# Antibody edits against an archaeal cofactor biosynthesis protein

The target is an archaeal dinitrogenase iron-molybdenum cofactor biosynthesis domain-containing protein.

Target sequence: MIKMKIAVPTRGNRGLRDRVADTFSRAPYFTLVTVENGGITDKKVIQNKASEMNQGAGPMAARTLMDNGVDVLLSGEIGPGATSILEAFRIRIGNASKDEKVRDAVEKYLAQL

Starting antibody Fv, numbered sequentially along each chain: VH: QVQLVQSGAEVKKPGASVKVSCKASGYTSNKVLFHWVRQAPGQGLEWVGWILSHISFTFYAQKFRGRVTMTRDTSISTAYMELSRLRSDDTAVYYCARTRPDGRPHILAYWGRGTLVTVSS VL: QAVLTQPPSVSGAPGQRVTISCTGSSSNVGADQEVHWYQQLPGTAPKLLIYGNNNRPSGVPDRFSGSKSGTSASLAITGLQAEDEADYYCQSGLNSRTDSVFGGGTQLTVL

Here is the predicted structure of the unmutated complex.
């Protein structure tokens, strides 16, 4: 049984039909997508508290993913501080284009496995 | 192999603070965690928290939040744990432990010998 | 928070097999969280014995093995030797990337 949780930074709270945000750390939301045996089985939208921070947004955004058991981040631009944390905790980083639909980004990633 | 050298034993009064150090020799430079684990006399292991070696990025067990601060100095490969507002039940051996550079974050591959902190009224 | 339950003590004669259980819940052991095991000889720091449920680090004899099923993990020691007399701790957490917790420990006596 292969189960993974994929995070996508999103502009809103519309779930799988929402769009990928421009950046990771300051996206207003993360859409969390649960995948089992190659198929989407659940989704959850959470607010990203890091979006409002003056400093430390990257580490805080990474902590949010860690607290939520995220295995994979699909995102556009990611800062070096966040990247180094995600790598240290073995969260895989894949690409997602800004304004791409969440479902499309997830399905594209899964097809590449 | 990695050796973790901890600071010496401390005797403190209730209400004081203690800061324990843990210096890694033979280190690699990135992306390991230093964990702190304590053991009261005759008791089991109690996890206190961790700090990431290359960025000030921490996680503390709920019991210690508000009283523990973990820091590091990468220039001398040293991690620190400070515990404030000490009580007699904080008397314990405080171990530092460290992950491998390419290992999983909670696998405590290397251990210091421990630092006895005694809190006596 | 998560609780890992171990028997307080187990015993065995030299050459025998003993097992030490570590029982968690669906939120830790049963939620696909890995279990790690540590040996603590009297008066010494703990030492990593088993990681990732069933992997032995270099230098640990093959008579030590680990397994996990459902909400429970087990450490097995075969060919029991006098030097195996120690405390044994399991470790897991609610989330493999944030928190950790140790079981209460098991004192192994070699008869």
């Amino acid at each position: 049984m292969i189960k993974m949780k994929i995070a996508v930074p999103t502009r809103g709270n519309r779930g799988l039909r929402d769009r990928v945000a421009d950046t990771f750390s300051r996206a207003p939301y993360f859409t969390l997508v649960t995948v089992e045996n190659g198929g989407i089985t659940d989704k959850k939208v959470i607010q990203n508290k890091a979006s409002e921070m003056n400093q430390g947004a990257g580490p805080m955004a990474a902590r949010t993913l860690m607290d939520n058991g995220v295995d994979v981040l699909l995102s556009g631009e990611i800062g070096p501080g966040a990247t180094s944390i995600l790598e240290a905790f073995r969260i895989r980083i894949g690409n997602a284009s800004k304004d791409e639909k969440v479902r499309d980004a997830v399905e594209k990633y899964l097809a590449q496995l | 192999q990695v050796q973790l050298v901890q600071s010496g034993a401390e005797v403190k009064k209730p209400g004081a603070s203690v800061k324990v150090s843990c210096k890694a020799s033979g280190y690699t430079s990135n992306k390991v965690l230093f964990h702190w684990v304590r053991q009261a006399p005759g008791q089991g292991l109690e996890w206190v928290g961790w700090i990431l070696s290359h960025i000030s990025f921490t996680f503390y067990a709920q019991k210690f939040r508000g009283r523990v601060t973990m820091t590091r100095d990468t220039s001398i490969s040293t991690a620190y744990m400070e515990l404030s507002r000490l009580r007699s039940d904080d008397t314990a051996v405080y171990y530092c432990a460290r992950t491998r550079p390419d290992g999983r974050p909670h696998i405590l591959a290397y251990w210091g010998r421990g630092t006895l902190v005694t809190v006596s009224s | 928070q998560a609780v890992l339950t171990q028997p307080p003590s187990v015993s065995g004669a030299p050459g025998q097999r003993v097992t030490i259980s570590c029982t968690g819940s669906s939120s830790n052991v049963g939620a696909d969280q890995e279990v790690h095991w540590y040996q603590q000889l009297p008066g010494t720091a703990p030492k990593l014995l088993i990681y990732g449920n069933n992997n032995r680090p270099s230098g640990v004899p093959d008579r030590f093995s680990g397994s996990k099923s459902g909400t429970s993990a087990s450490l097995a020691i075969t060919g029991l030797q006098a030097e195996d007399e120690a405390d044994y701790y399991c470790q897991s957490g609610l989330n493999s990337r944030t928190d950790s917790v140790f079981g209460g420990g098991t004192q192994l006596t070699v008869l």

All structures and binding changes here are computed predictions, not measurements.

## Around target Met66, Phe89 and Arg90

With heavy-chain W50F and T58E and light-chain T98Y, the first design is predicted to grip the target about as well as the starting antibody. The smaller heavy-chain Phe50 keeps target Phe89 but loses Met66, while light-chain Tyr98 touches both and hydrogen-bonds to target Asp67. Heavy-chain position 58 still bonds to target Arg63 through its backbone. Hydrogen bonds disappear elsewhere, so gains and losses may cancel. The starting antibody remains the reference, the best design so far, on which each new one is built and against which it is judged.

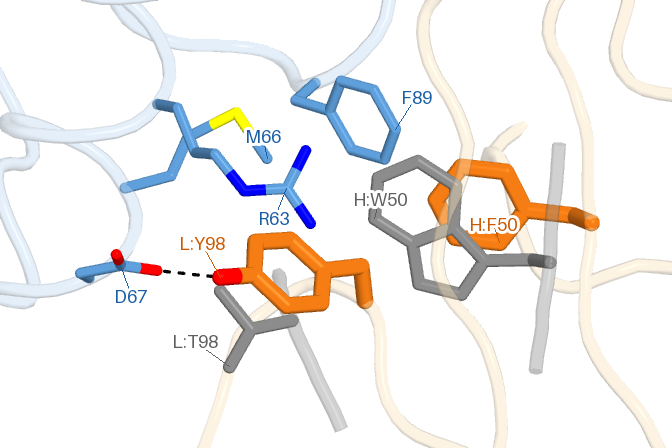
Light-chain T98Y and heavy-chain W50F near target Met66, Asp67 and Phe89, with old side chains gray, new ones orange and target residues blue. Here and below, any dashes link polar atoms that lie close in one sampled model; only those that persist from model to model count as bonds in the text.

After heavy-chain K31D and D102G and light-chain T98A, the binder is expected to show a large gain in affinity. Heavy-chain position 31 trades a salt bridge with target Glu87 for packing and a hydrogen bond at Ser84, and heavy-chain position 102 gives up its backbone bond to target Arg90. Light-chain Ala98 rests on target Phe89, whereas threonine touched Met66. The antibody shifts, bringing heavy-chain Leu33 and Trp50 onto target Ala88. Smaller side chains may allow a better fit, though no single edit can be credited. This design becomes the reference.

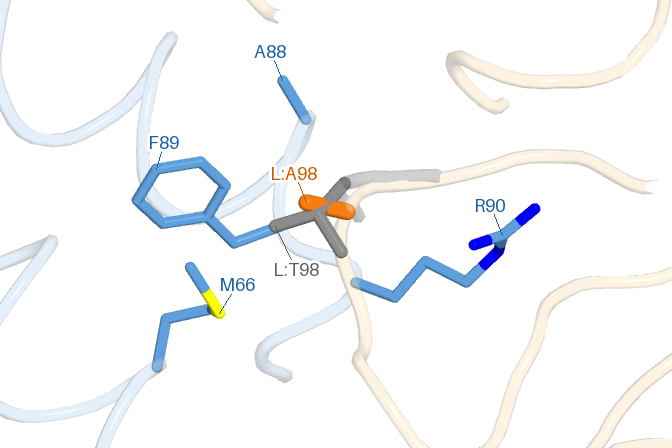
Light-chain T98A near target Met66 and Phe89, with the old binder overlaid on the new pose.

With light-chain G93D and D99S introduced, predicted affinity falls sharply. In CDR-L3, Asp93 forms a salt bridge to target Arg90, which glycine only grazed, but the backbone bonds from light-chain positions 97 and 99 to that arginine vanish. An added charge pair apparently cannot replace the loop's existing hold. Neither edit is kept.

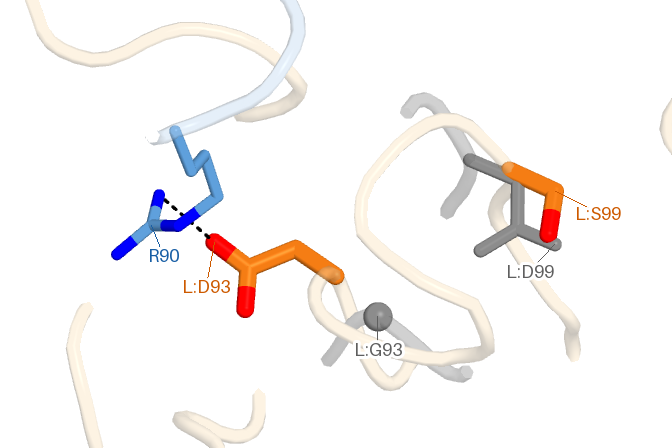
Light-chain G93D and D99S beside target Arg90.

## CDR-H2 and the target helices

Heavy-chain L33Y and F57Q with light-chain D99Q, placed in the reference, seem highly unfavorable to predicted binding. In the reference, heavy-chain Leu33 touches target Ala88, heavy-chain Phe57 covers target Pro59, Ile85 and Phe89, and light-chain Asp99 bonds to target Arg90. Polar glutamine plausibly suits that greasy patch poorly, but the variant cannot be placed reliably, so its contacts are unknown.

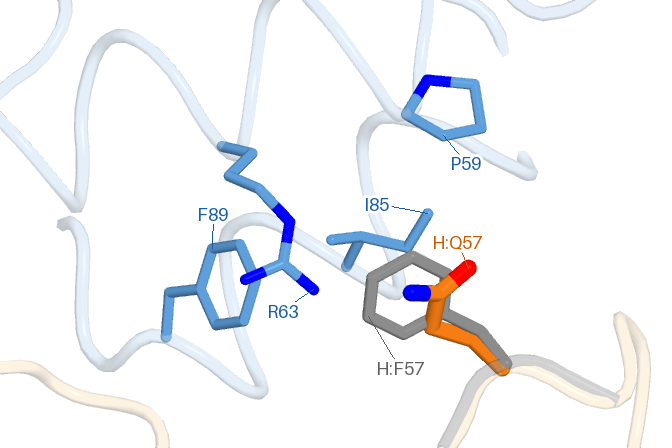
Heavy-chain F57Q overlaid on the reference pose, near target Pro59, Ile85 and Phe89.

The variant with heavy-chain D31E and F57W and light-chain R97T is predicted to bind far worse. Glutamate lengthens the side chain that bonded to target Ser84, tryptophan enlarges the ring against the helices, and threonine removes the charge that paired with target Asp71. Any of these could matter, and the modelled pose is too uncertain to say which.

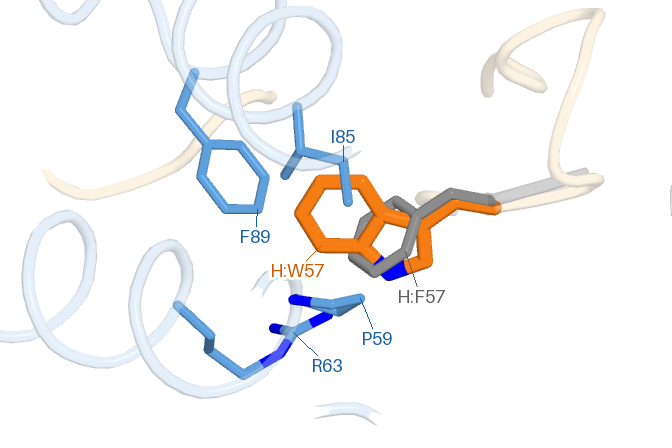
Heavy-chain F57W superimposed on the reference pose, near target Pro59, Ile85 and Phe89.

For heavy-chain L52D and I55L with light-chain S92R, the predicted outcome is a large loss of affinity. Heavy-chain Leu52 and Ile55 both lay against target Ile85, where burying an aspartate would be costly. Light-chain Ser92 sat at the edge of target Arg90, which another arginine might repel. Both explanations are tentative, since no dependable pose emerges.

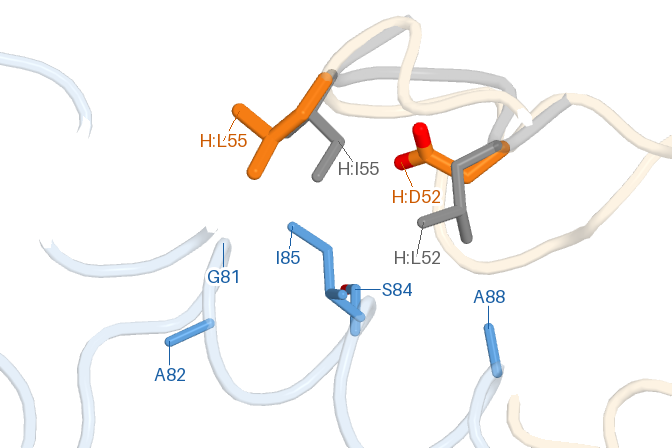
Heavy-chain I55L and L52D placed on the reference pose, near target Gly81, Ser84 and Ile85.

## CDR-L3 and target Asp71

With heavy-chain L52Y and light-chain R97L, the binder is modelled to grip far less well. Heavy-chain Tyr52 keeps leucine's contacts with target Ser84 and Ile85 and adds Gly81, while neighboring packing rearranges. Light-chain Leu97 makes no lasting contact, giving up the salt bridge to target Asp71 and the backbone bond to Arg90. Losing those polar links is the likelier cause.

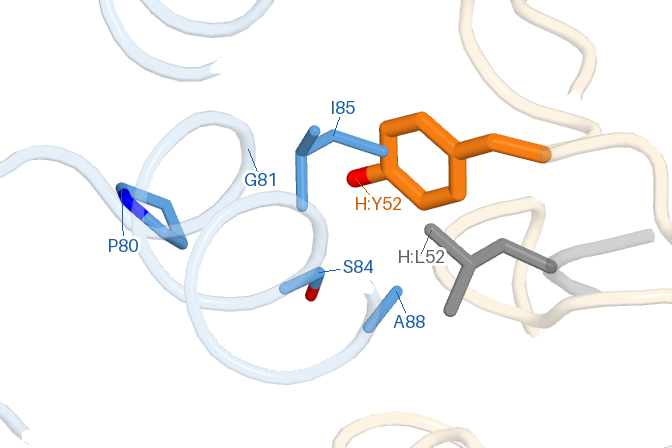
Heavy-chain L52Y beside target Gly81, Ser84 and Ile85.

After heavy-chain F59V and light-chain D32E and R97S, the binder shows a steep loss in computed affinity. Heavy-chain Phe59 only brushed the target and light-chain Asp32 had no stable partner. Suspicion therefore falls on light-chain Ser97, which lacks arginine's reach and charge for target Asp71, although there is no trustworthy pose to confirm it.

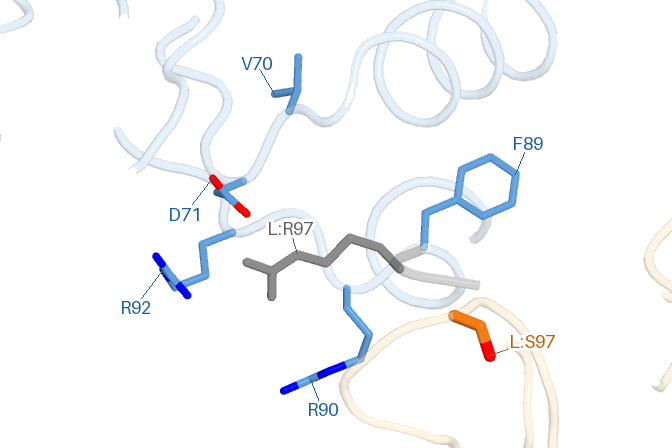
Light-chain R97S near target Asp71, Arg90 and Arg92.

With light-chain G93Q and R97D introduced, predicted affinity drops far below the reference. Aspartate puts a negative charge where arginine paired with target Asp71, and glutamine adds bulk beside target Arg90. Repulsion and crowding are reasonable guesses, but the new contacts cannot be assigned.

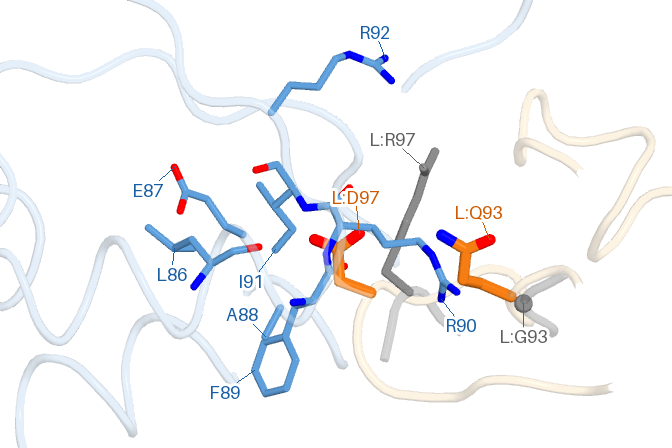
Light-chain R97D and G93Q overlaid on the reference pose, near target Phe89, Arg90 and Arg92.

## Along the target from Ser84 to Arg90

Heavy-chain H106Y with light-chain S100T appears unfavorable to predicted binding. In CDR-H3, His106 hydrogen-bonded to the backbone of target Ala88 and leaned on Arg90. Tyrosine touches both but loses the bond, suggesting that the compact histidine fits better here. Light-chain position 100 loses its faint contact with target Arg90, and some heavy-chain packing on the helix also slips. The reference stands.

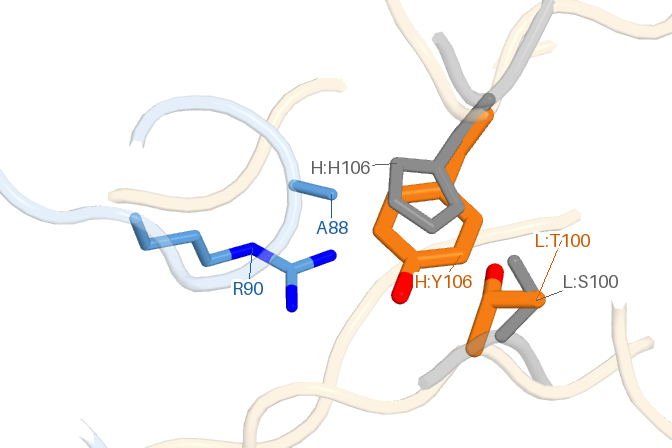
Heavy-chain H106Y and light-chain S100T near target Ala88 and Arg90, with the old binder overlaid on the new pose.

The design with heavy-chain F57Y and light-chain Q33D and R97M is expected to bind much worse. Tyrosine brings a hydroxyl to the nonpolar patch around target Ile85, and methionine, though long, cannot form a salt bridge with target Asp71. Light-chain Asp33 could in principle attract target Arg90, which glutamine skimmed, but the pose is unresolved.

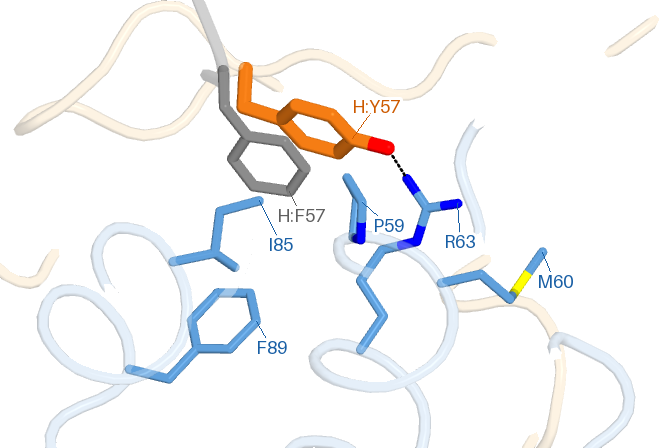
Heavy-chain F57Y near target Pro59, Arg63, Ile85 and Phe89.

For heavy-chain L52I with light-chain Q33N, the prediction is a gain of affinity. Heavy-chain Ile52 sits against target Ser84 and Ile85 as leucine did, and light-chain Asn33 remains at the fringe of target Arg90. Heavy-chain Leu33 even loses its contact with target Ala88. Isoleucine's branching may suit the helix surface, but the contacts do not explain the gain. Both edits carry forward into the new reference.

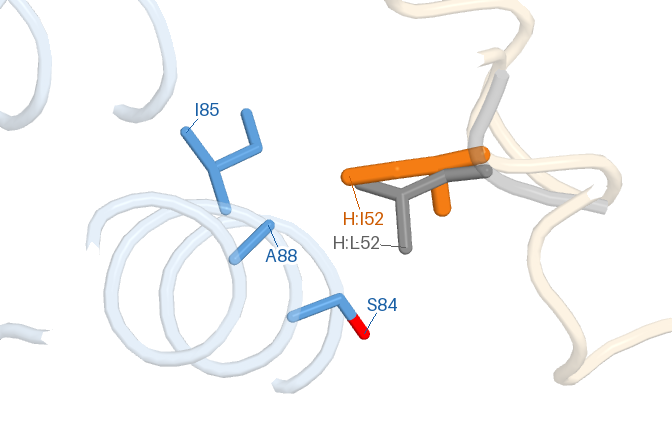
Heavy-chain L52I beside target Ser84, Ile85 and Ala88.

## Heavy-chain side chains around target Ala88

With heavy-chain W50L and light-chain S92D, the binder is predicted to hold the target far more weakly. The broad ring of heavy-chain Trp50 spanned target Ala88 and Phe89, and leucine probably cannot cover the same surface. Without a reliable pose, the effect of light-chain Asp92 near target Arg90 remains unknown.

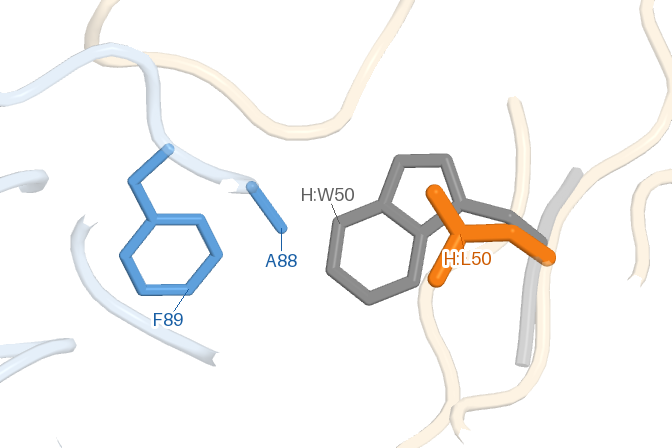
Heavy-chain W50L superimposed on the reference pose, beside target Ala88 and Phe89.

After heavy-chain I52L and H106Y, the binder is expected to show a large loss in affinity. The pose shifts, and the restored heavy-chain Leu52 leaves target Ser84 and Ile85. Heavy-chain Ile55 also leaves that helix, and light-chain Asp32 loses the salt bridge it makes to target Arg92 in the current reference. Heavy-chain Tyr106 keeps the bond to target Ala88 this time but lacks histidine's bond to Arg90. A new salt bridge from heavy-chain Arg104 to target Glu87 apparently cannot compensate. Since leucine fitted earlier, the bulkier tyrosine may contribute to the displacement.

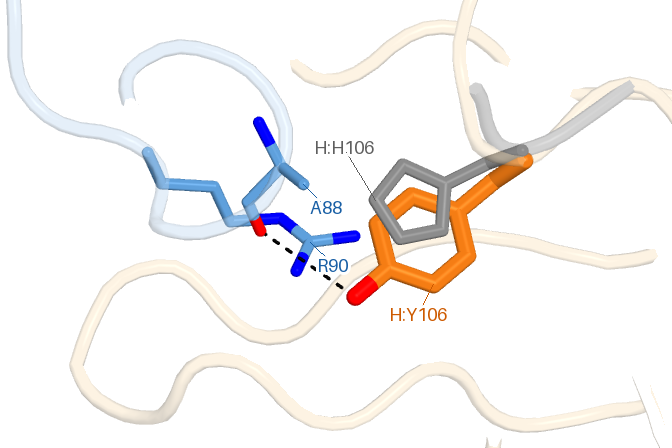
Heavy-chain H106Y near target Ala88 and Arg90, with the old binder placed on the new pose.

With heavy-chain I52V and H54A and light-chain D99E introduced, computed affinity falls steeply. The shorter heavy-chain Val52 scarcely reaches target Ile85, and heavy-chain Ala54 loses histidine's light touch on target Pro80, Gly81 and Ser84. Light-chain Glu99 preserves the backbone bond to target Arg90, so thinner packing on the helix is the likelier explanation.

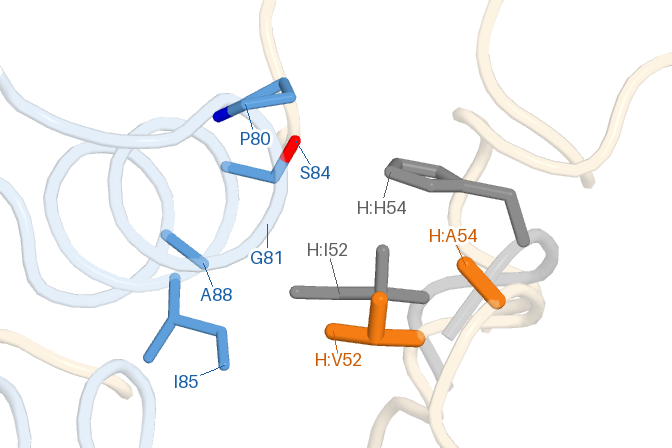
Heavy-chain I52V and H54A near target Pro80, Gly81, Ser84 and Ile85.

Heavy-chain W50I and I52Y together appear strongly unfavorable to modelled binding. Heavy-chain Tyr52 still covers target Ser84 and Ile85, but heavy-chain Ile50 loses tryptophan's hold on target Ala88 and Phe89. Light-chain Arg97 also loses its salt bridge to target Asp71, despite new hydrogen bonds nearby. Phenylalanine was tolerated at heavy-chain position 50 in the starting antibody, so an aromatic ring may be what counts.

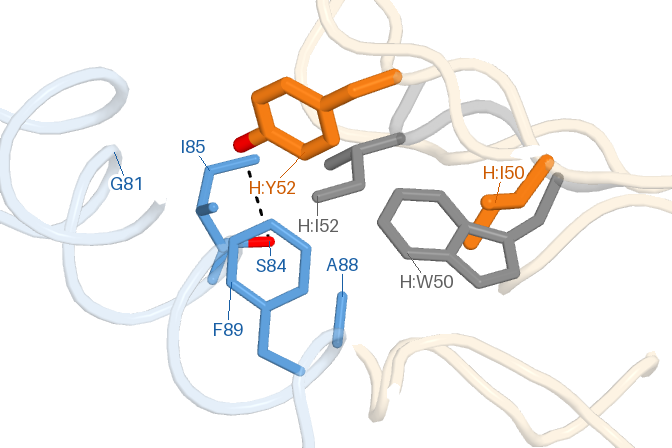
Heavy-chain I52Y and W50I beside target Ser84, Ile85, Ala88 and Phe89.

The variant with heavy-chain H106D and light-chain R97M is predicted to bind far more poorly. It removes both the histidine that bonded to target Ala88 and Arg90 and the arginine that paired with target Asp71. Any attraction between the new aspartate and target Arg90 seems insufficient, though no credible pose is available to inspect.

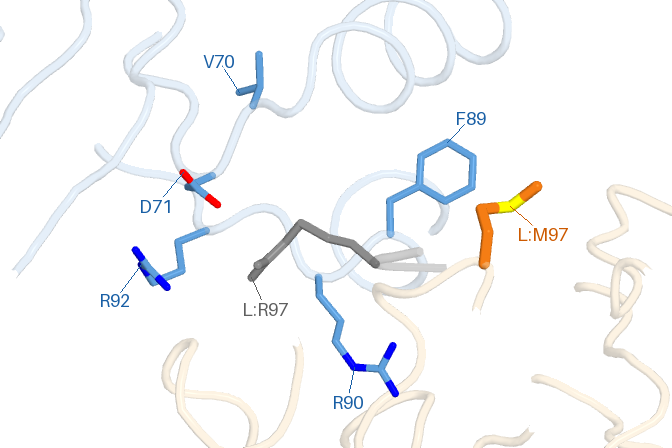
Light-chain R97M overlaid on the reference pose, near target Asp71, Arg90 and Arg92.

## The whole interface

The best design carries heavy-chain K31D, L52I and D102G with light-chain Q33N and T98A. Its interface is modelled with confidence, and it is predicted to bind far better than the starting antibody.

Final sequence: VH: QVQLVQSGAEVKKPGASVKVSCKASGYTSNDVLFHWVRQAPGQGLEWVGWIISHISFTFYAQKFRGRVTMTRDTSISTAYMELSRLRSDDTAVYYCARTRPGGRPHILAYWGRGTLVTVSS VL: QAVLTQPPSVSGAPGQRVTISCTGSSSNVGADNEVHWYQQLPGTAPKLLIYGNNNRPSGVPDRFSGSKSGTSASLAITGLQAEDEADYYCQSGLNSRADSVFGGGTQLTVL

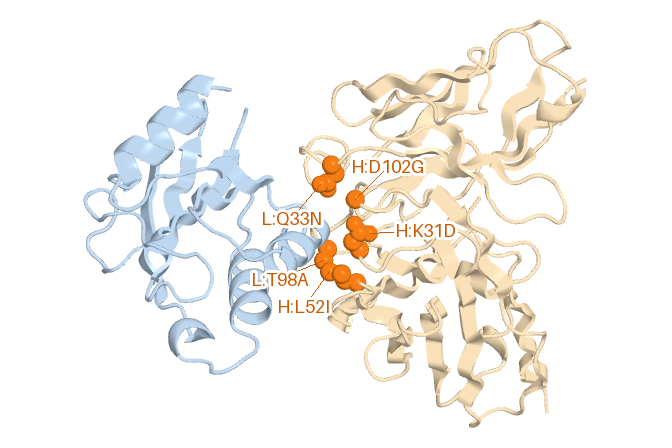
The final complex, with the target pale blue, the binder pale orange and side chains that differ from the start as orange spheres.

The predictions favor a nonpolar CDR-H2 face against the target helices. Heavy-chain Trp50 supplies an aromatic ring over target Ala88 and Phe89, heavy-chain Ile52 and Ile55 cover target Ile85, and heavy-chain Phe57 and Phe59 reach target Pro59 and Met66, respectively. Heavy-chain Pro105 and the small light-chain Ala98 extend this packing.

At the neighboring target loops, they favor specific polar partners: light-chain Arg97 for target Asp71, and heavy-chain His106 plus the backbone of light-chain positions 97 and 99 for target Arg90. Just beyond, acidic light-chain Asp32 pairs with target Arg92.

Because the edits came in groups, each preference is an inference. The predictions argue most consistently against replacing light-chain Arg97, and also against losing the ring at heavy-chain position 50, shortening or charging heavy-chain position 52, replacing heavy-chain Phe57 or His106, and adding bulk or charge at light-chain positions 92 and 93.